# Side-chain replacements in a minibinder against a MarR family regulator

The site posed a problem of mixed chemistry: long, flexible, positively charged arginines surrounded small nonpolar patches and stretches of exposed backbone. A binder had to cover this surface while compensating for the water it displaced from the polar groups. The target was a MarR family winged helix-turn-helix transcriptional regulator from Actinoalloteichus, possibly a single domain of it, and the binder was a 94-residue miniprotein. All structures and binding outcomes described here came from computational prediction, not measurement.

Target sequence: MPLDVAVGARAVSAEPWVMWETLIAAVQRWTVQPADALRNCHGISVYDYRLLRLLARAPQPMRKAIANTALDLPPRSLDHSVVRLADRGYLTVTGRGSGKRLALTDLGIEFLEAVVETLRSATADSLAGTSLAPGDRAVLISLLNRLRR

Starting binder sequence: SEEEEKKRKKAQKLFKAVLKKYKDILEKGDVSESSKILLLAVFDNAEDSVDDYDVDDIKKQGKKLFNYIKDVIDDPELIEKFRKAYEAFLKKLN

Folding the sequences together gives this model.
């Protein structure tokens, strides 16, 4: 396909690299408001949120290695989140080395509930400026799940 | 108490049994290799923890485990097999 045709907005090809580029641009744009809300309202990163969410949804205590696999994060990023969240009393760390386990505290559960309310609002606000209909959201979620599994 | 300890041991045995059933469902199912590896590790982690669980923990962690399986698995027919195993586990608990 000619490059000039591939760059045209209405004639965008379904080529894998075009789909990949479109996804990156959309994610970058869409995540700005929720990430800002997490930082400004709660002093946490998206990675911190993802760890709290995982611990809330999966059996605990959880081996740190499993959290790393489930979150697909660089190991250093997970370590920073664990230290930061433990220092704030939102999770506990037990064991040593490869036997390290993570668990949410009651304070961490309460904090996550407040974070989710902030995210509910911030993500709704982020989407309000787009042409996505509610039915489109369900289709997009289904396609993204197929992509990441 | 001896009654509480009997209930706890029974619940732990039931939890180990449902984990074994979950492993069987997962291994026979059409699941991506990465999802299979993750869930097997989660099941092993839960099995290693079960001796430290009381009855209340077994109920809470059992529910969380089933919900996490649904987070990872996208196949409704496969989820239904896990759901049936989970419901049988709950029925045997009480």
């Amino acid at each position: 396909m000619p490059l000039d045709v591939a760059v045209g907005a209405r004639a965008v090809s379904a080529e894998p690299w075009v789909m990949w580029e479109t996804l990156i641009a959309a994610v970058q744009r869409w995540t700005v408001q929720p990430a800002d809300a997490l930082r400004n309202c709660h002093g946490i990163s998206v990675y911190d949120y993802r760890l709290l969410r995982l611990l809330a949804r999966a059996p605990q205590p959880m081996r740190k290695a499993i959290a790393n696999t489930a979150l697909d994060l660089p190991p250093r990023s997970l370590d920073h989140s664990v230290v930061r969240l433990a220092d704030r009393g939102y999770l506990t760390v037990t064991g040593r080395g490869s036997g390290k386990r993570l668990a949410l505290t009651d304070l961490g559960i309460e904090f996550l509930e407040a974070v989710v309310e902030t995210l509910r609002s911030a993500t709704a606000d982020s989407l309000a400026g787009t042409s996505l209909a509610p039915g489109d959201r369900a289709v997009l979620i289904s396609l993204l799940n197929r992509l990441r599994r | 108490s001896e009654e509480e300890e009997k209930k706890r041991k029974k619940a732990q045995k039931l939890f180990k049994a449902v984990l074994k059933k979950y492993k069987d469902i997962l291994e026979k199912g059409d699941v991506s290799e990465s999802s299979k590896i993750l869930l097997l590790a989660v099941f092993d982690n839960a099995e290693d923890s079960v001796d430290d669980y009381d009855v209340d923990d077994i109920k809470k962690q059992g529910k969380k485990l089933f919900n996490y399986i649904k987070d990872v698995i996208d196949d409704p027919e496969l989820i239904e097999k896990f759901r049936k195993a989970y419901e049988a586990f709950l029925k045997k608990l009480n």

In the starting model, binder helix 2 lay against target P61, R63, I66, A70 and R101. Helix 3 followed the target segment from L54 to Q60, and its end and the next loop met target R149. All replacements were in the binder, and each mutant was built from and compared with the baseline, the best design up to that point.

## 1. K6->A/D71->E/I73->V

Carrying K6->A/D71->E/I73->V, the binder was predicted to bind about as well as the baseline. On helix 3, the longer E71 kept the salt bridge to target R57 and also reached target R53, but lost the backbone hydrogen bond to target R149. Binder positions 6 (helix 1) and 73 (loop) made no steady contact before or after. The replacements were not retained.

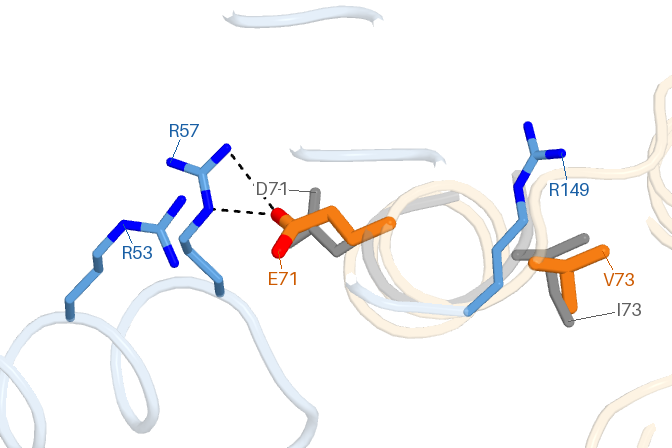
Binder D71->E and I73->V are shown with target R53, R57 and R149, with old side chains in gray, new ones in orange and target residues in blue. Each close-up shows one of several predicted models, with close polar atoms joined by dashes; a bond that most other predictions lack is treated as absent in the text.

## 2. A41->M

Predicted engagement of the target by the A41->M variant intensified. On helix 2, alanine had touched only target I66, whereas methionine lay across target A65, I66 and T69, and binder L38 also gained contact with T69. The long, flexible side chain probably covered nonpolar surface that a methyl group could not reach. This mutant became the baseline.

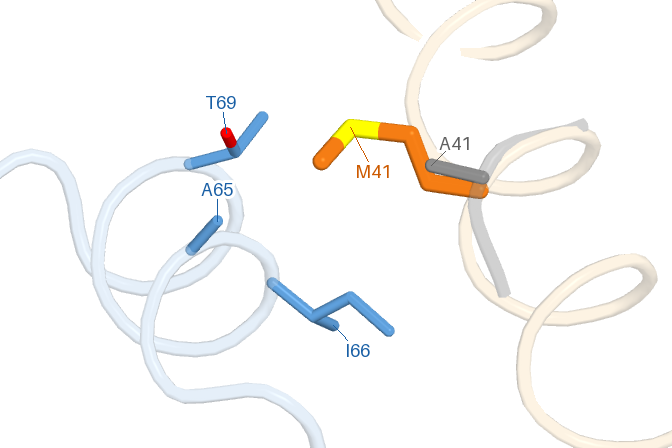
Binder A41->M is shown with target A65, I66 and T69.

## 3. S34->K/Q61->N/D71->E

S34->K/Q61->N/D71->E was expected to raise affinity for the target. On helix 2, K34 formed a salt bridge with target D72, where serine had made no steady contact. On helix 3, N61 preserved the hydrogen bond to the backbone of target Q60 and added packing against P59. E71 again paired with target R53 and R57, this time keeping the backbone bond to R149, while binder K64 lost its bonds to the backbone of target L55 and A58. The gain could not be assigned to one replacement, and all three were carried forward.

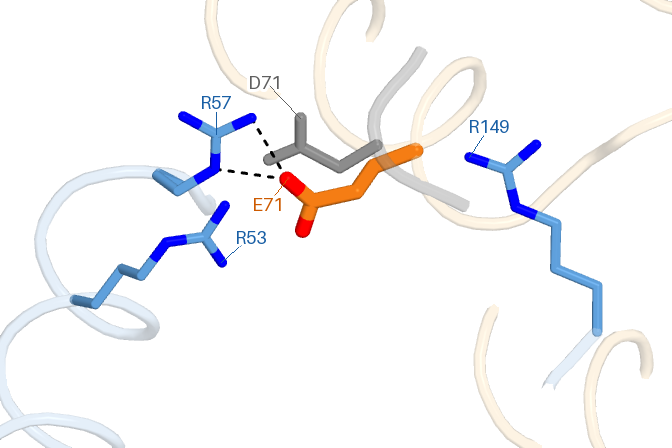
Binder D71->E is shown with target R53, R57 and R149.

## 4. M41->F/D44->L/Y53->R

Modelling of M41->F/D44->L/Y53->R suggested far poorer binding, and no reliable complex emerged. In the baseline, M41 had covered the target's I66 patch, D44 had grazed target R63, and loop residue Y53 had bonded to the backbone of target Q60. A rigid ring may have fitted the patch poorly, and the other replacements made the binder more positive against a cationic surface. These explanations could not be separated, and the baseline was kept.

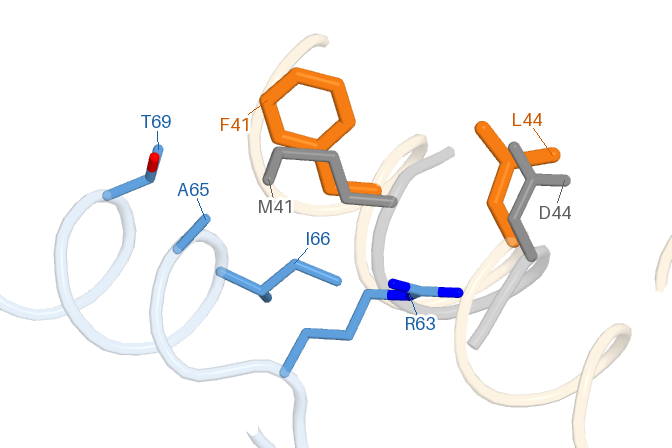
Binder M41->F and D44->L are shown with target R63, A65, I66 and T69.

## 5. S49->Q

S49->Q was predicted to make the binder bind the target worse. The serine on helix 2 had formed a hydrogen bond with target R101, whereas glutamine only rested against target P61 and R101. In this background, the added packing apparently did not compensate for the lost polar contact. The replacement was not retained.

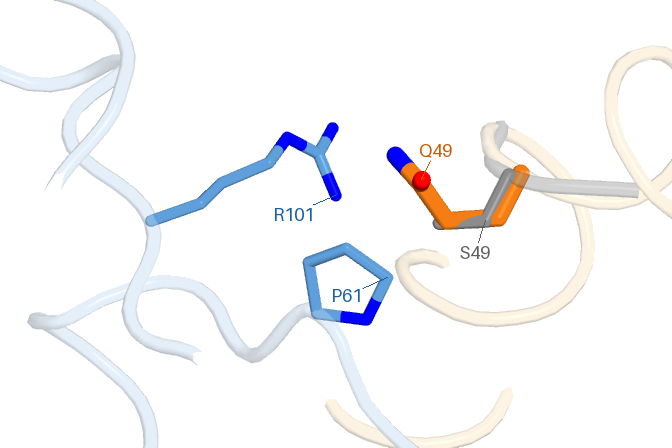
Binder S49->Q is shown with target P61 and R101.

## 6. N45->D/S49->Q/V72->Y

With N45->D/S49->Q/V72->Y, the binder was improved in predicted binding. On helix 2, D45 formed salt bridges with target R63 and R101 while retaining its packing and its bond to the R63 backbone. It gave up the bond to the backbone of target P61, which Q49 now supplied. Y72, on helix 3, only brushed the target's C terminus. Elsewhere, binder S32 gained a bond to the backbone of target R149, while Y53 lost its bond to target Q60 and E71 its salt bridge to target R53.

All three replacements entered the baseline. Since S49->Q alone had been unfavorable, its effect probably depended on its neighbors or was outweighed by them.

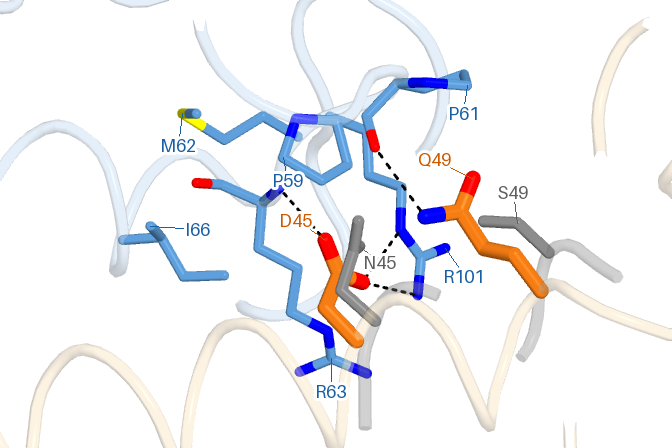
Binder N45->D and S49->Q are shown with target residues including P61, R63, I66 and R101.

## 7. D48->L

Computed engagement of the target by the D48->L variant waned. The aspartate on helix 2 had formed a salt bridge with target R63. Leucine made only marginal contact with target R101, and binder Q49 lost its packing against target P61. This position appeared better served by a carboxylate than by a hydrocarbon of similar size, and D48 was kept.

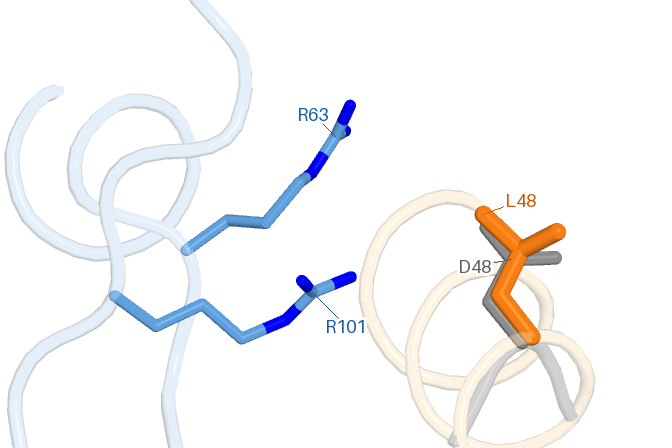
Binder D48->L is shown with target R63 and R101.

## 8. D45->N

D45->N was expected to lower affinity for the target. Asparagine made hydrogen bonds to target R101 and the backbone of P61 and R63, but could not form the salt bridges. Binder Q49 lost its bond to target P61, and Y53 regained its bond to target Q60. Because the two side chains are nearly identical in shape, this reversion pointed to the negative charge as the useful feature. D45 remained in the baseline.

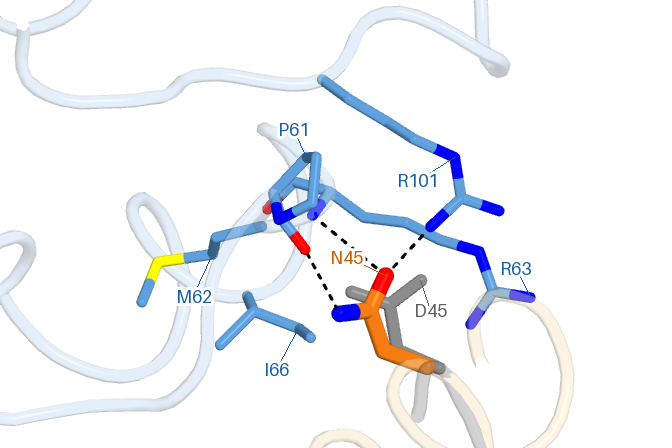
Binder D45->N is shown with target P61, M62, R63, I66 and R101.

## 9. D45->Q

Evaluation of D45->Q suggested poorer predicted binding. Glutamine bonded to the backbone of target P61 and R63 and extended the packing to M62, while binder Q49 gained a hydrogen bond to target R101. The salt bridges were again absent, so a longer neutral amide seemed no substitute for the charge. The baseline was unchanged.

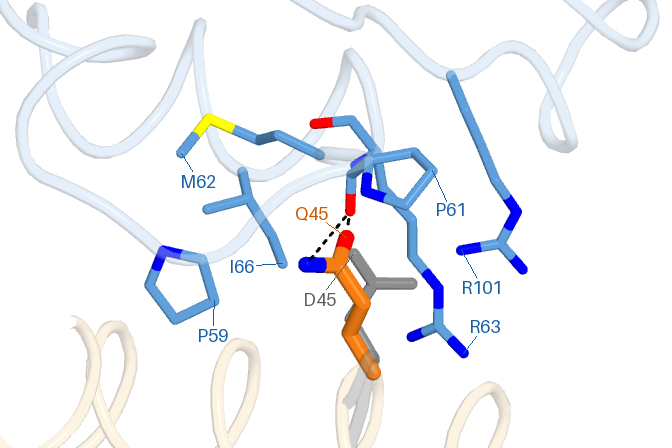
Binder D45->Q is shown with target residues including P61, M62, R63 and R101.

## 10. M41->V/D45->K/K64->N

M41->V/D45->K/K64->N was predicted to make the binder bind far worse, and the mutant could not be placed on the target with confidence. Lysine put a positive charge where aspartate had paired with target R63 and R101, making repulsion plausible. Valine also shortened the side chain over target I66, and asparagine replaced a helix 3 lysine that had contacted target A56, A58 and P59. No single cause was isolated, and the mutant was discarded.

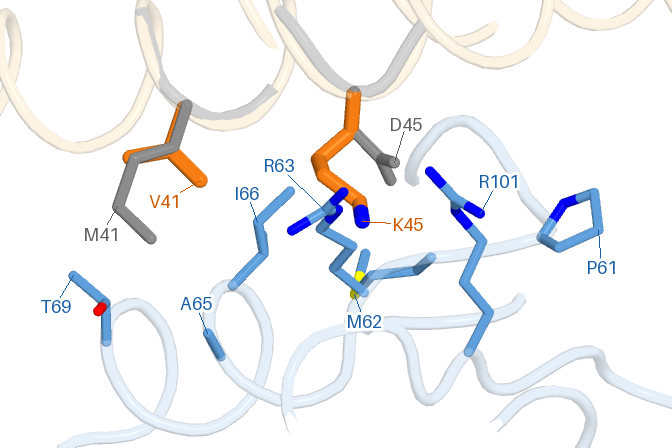
Binder D45->K and M41->V, laid onto the earlier design's pose, are shown with target residues including R63, I66, T69 and R101.

## 11. I73->L

Carrying I73->L, the binder was severely impaired in predicted binding. The backbone of I73, in the loop after helix 3, had formed a hydrogen bond with target R149, which L73 scarcely touched. Binder S32 and D74 also lost their hydrogen bond and salt bridge, respectively, to R149. Moving the side-chain branch away from the backbone may have disturbed the local structure holding the target's C terminus. Isoleucine was kept.

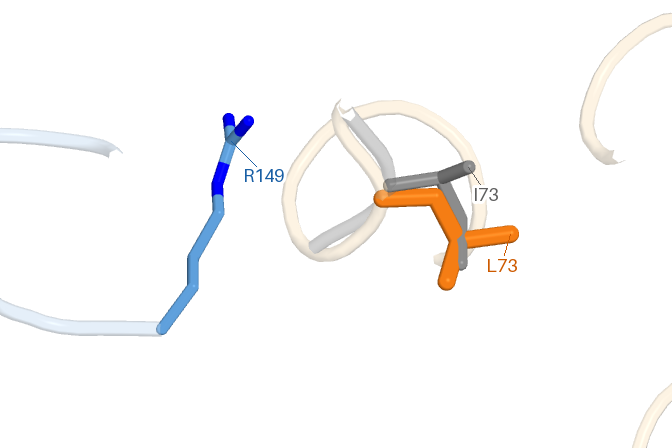
Binder I73->L is shown with target R149.

## 12. Y53->F/K70->Q/E71->T

Predicted engagement by the Y53->F/K70->Q/E71->T variant persisted essentially unchanged. Binder positions 53 and 70 made only glancing contacts before and after. T71 lost the salt bridge to target R57 but kept the backbone bonds to target R148 and R149, suggesting that its charge was dispensable here. Binder Y68 gained packing on target P59, while M41 and V42 lost contact with target A65 and I66, respectively. The baseline was retained.

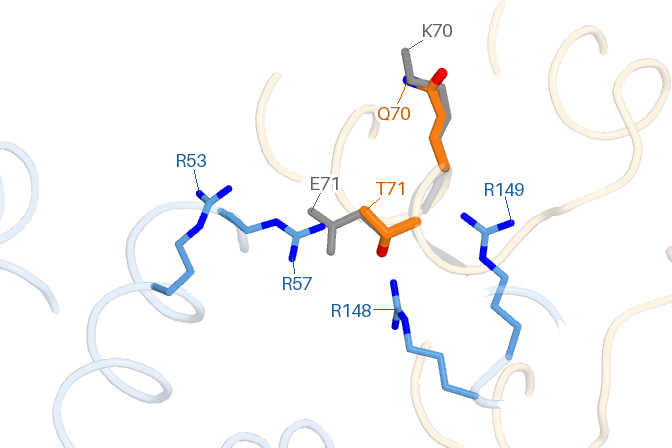
Binder E71->T and K70->Q are shown with target R53, R57, R148 and R149.

## 13. M41->S/V42->A/D48->W

M41->S/V42->A/D48->W was expected to lower affinity sharply. S41 gained a hydrogen bond to target R63 but no longer reached A65 or T69, and A42 kept contact with target P59 but lost I66. W48 made no steady contact, forfeiting the salt bridge to target R63. Binder D45 also lost packing and backbone bonding to R63, and S32 lost its bond to target R149. New contacts from binder K64 to target R57 and A58 apparently did not offset the combined damage, and the mutant was discarded.

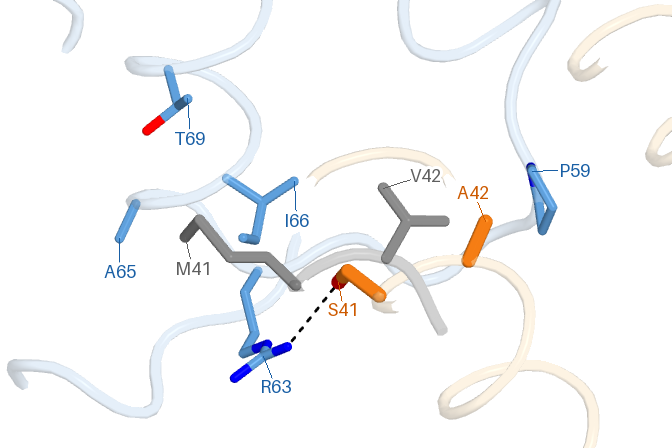
Binder M41->S and V42->A are shown with target P59, R63, A65, I66 and T69.

## 14. I73->V

Modelling of I73->V suggested essentially unchanged binding. Like leucine, valine lost the backbone hydrogen bond to target R149, so that loss alone could not explain the leucine result. Here, however, binder S32 and D74 kept their contacts. Valine shares isoleucine's branch at the beta carbon, which may have preserved the loop's shape. I73 remained in the baseline.

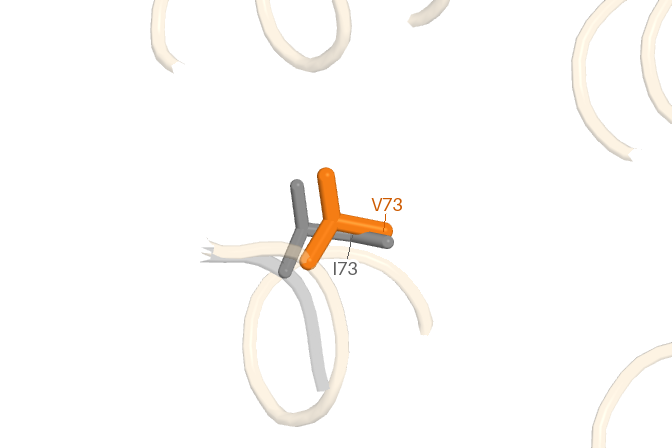
Binder I73->V is shown with no target residue close enough to be drawn.

## 15. V31->P/Q49->M/E71->D

V31->P/Q49->M/E71->D was predicted to make little difference to binding. Loop position 31 had no steady target contact with either residue. M49 packed against target P61 and R101 without the backbone bond, and D71 reproduced the contacts of glutamate. Binder Y53 and K64 gained backbone bonds to target Q60 and L55, while M41 lost target A65 and I66, and V42 lost I66. These changes may have balanced, and the baseline was kept.

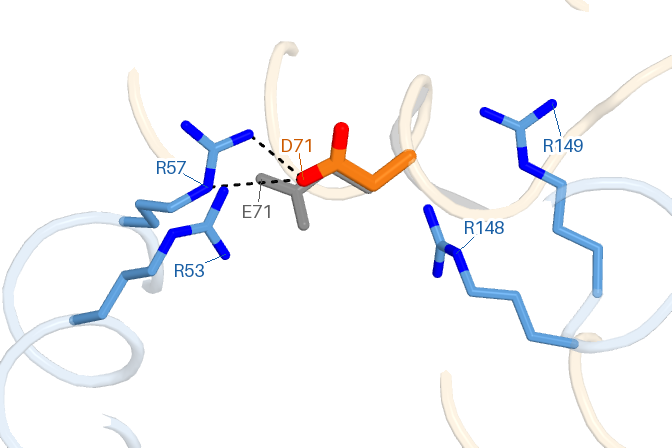
Binder E71->D is shown with target R53, R57, R148 and R149.

## The best design

Mutant 6 was the best overall, carrying S34->K/A41->M/N45->D/S49->Q/Q61->N/D71->E/V72->Y relative to the start. Its predicted binding was far better than that of the starting design, and its interface was modelled with confidence.

Final binder sequence: SEEEEKKRKKAQKLFKAVLKKYKDILEKGDVSEKSKILLLMVFDDAEDQVDDYDVDDIKKNGKKLFNYIKEYIDDPELIEKFRKAYEAFLKKLN

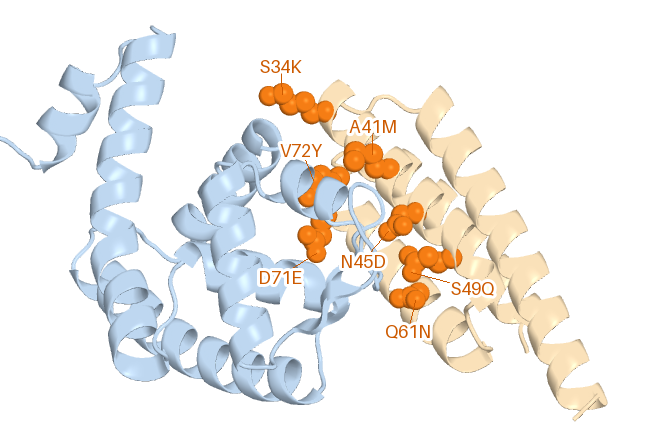
The final complex is shown with the target in pale blue, the binder in pale orange and side chains that differ from the start as orange spheres.

## What the predictions favored

On binder helix 2, the predictions favored aspartates at positions 45 and 48, facing target R63 and, for D45, R101. Neutral amides at 45 and leucine at 48 each weakened predicted binding. A long, flexible nonpolar residue, methionine, suited position 41, with L38 and V42 completing the cover over target P59, A65, I66, T69 and A70.

On helix 3, binder N61, K64, L65 and Y68 lined the target's L54 to Q60 segment, although none was tested alone. Position 71 tolerated aspartate, glutamate or threonine, and position 49 tolerated glutamine or methionine alongside D45. Binder S32 and D74 held target R149, and the predictions favored a beta-branched residue at position 73.

The changes to avoid were loss of negative charge opposite target R63 and R101, and leucine at binder position 73. Lysine at binder position 45 and phenylalanine, valine or serine at 41 also warranted caution, although they appeared only in combined mutants, all with much poorer predicted binding.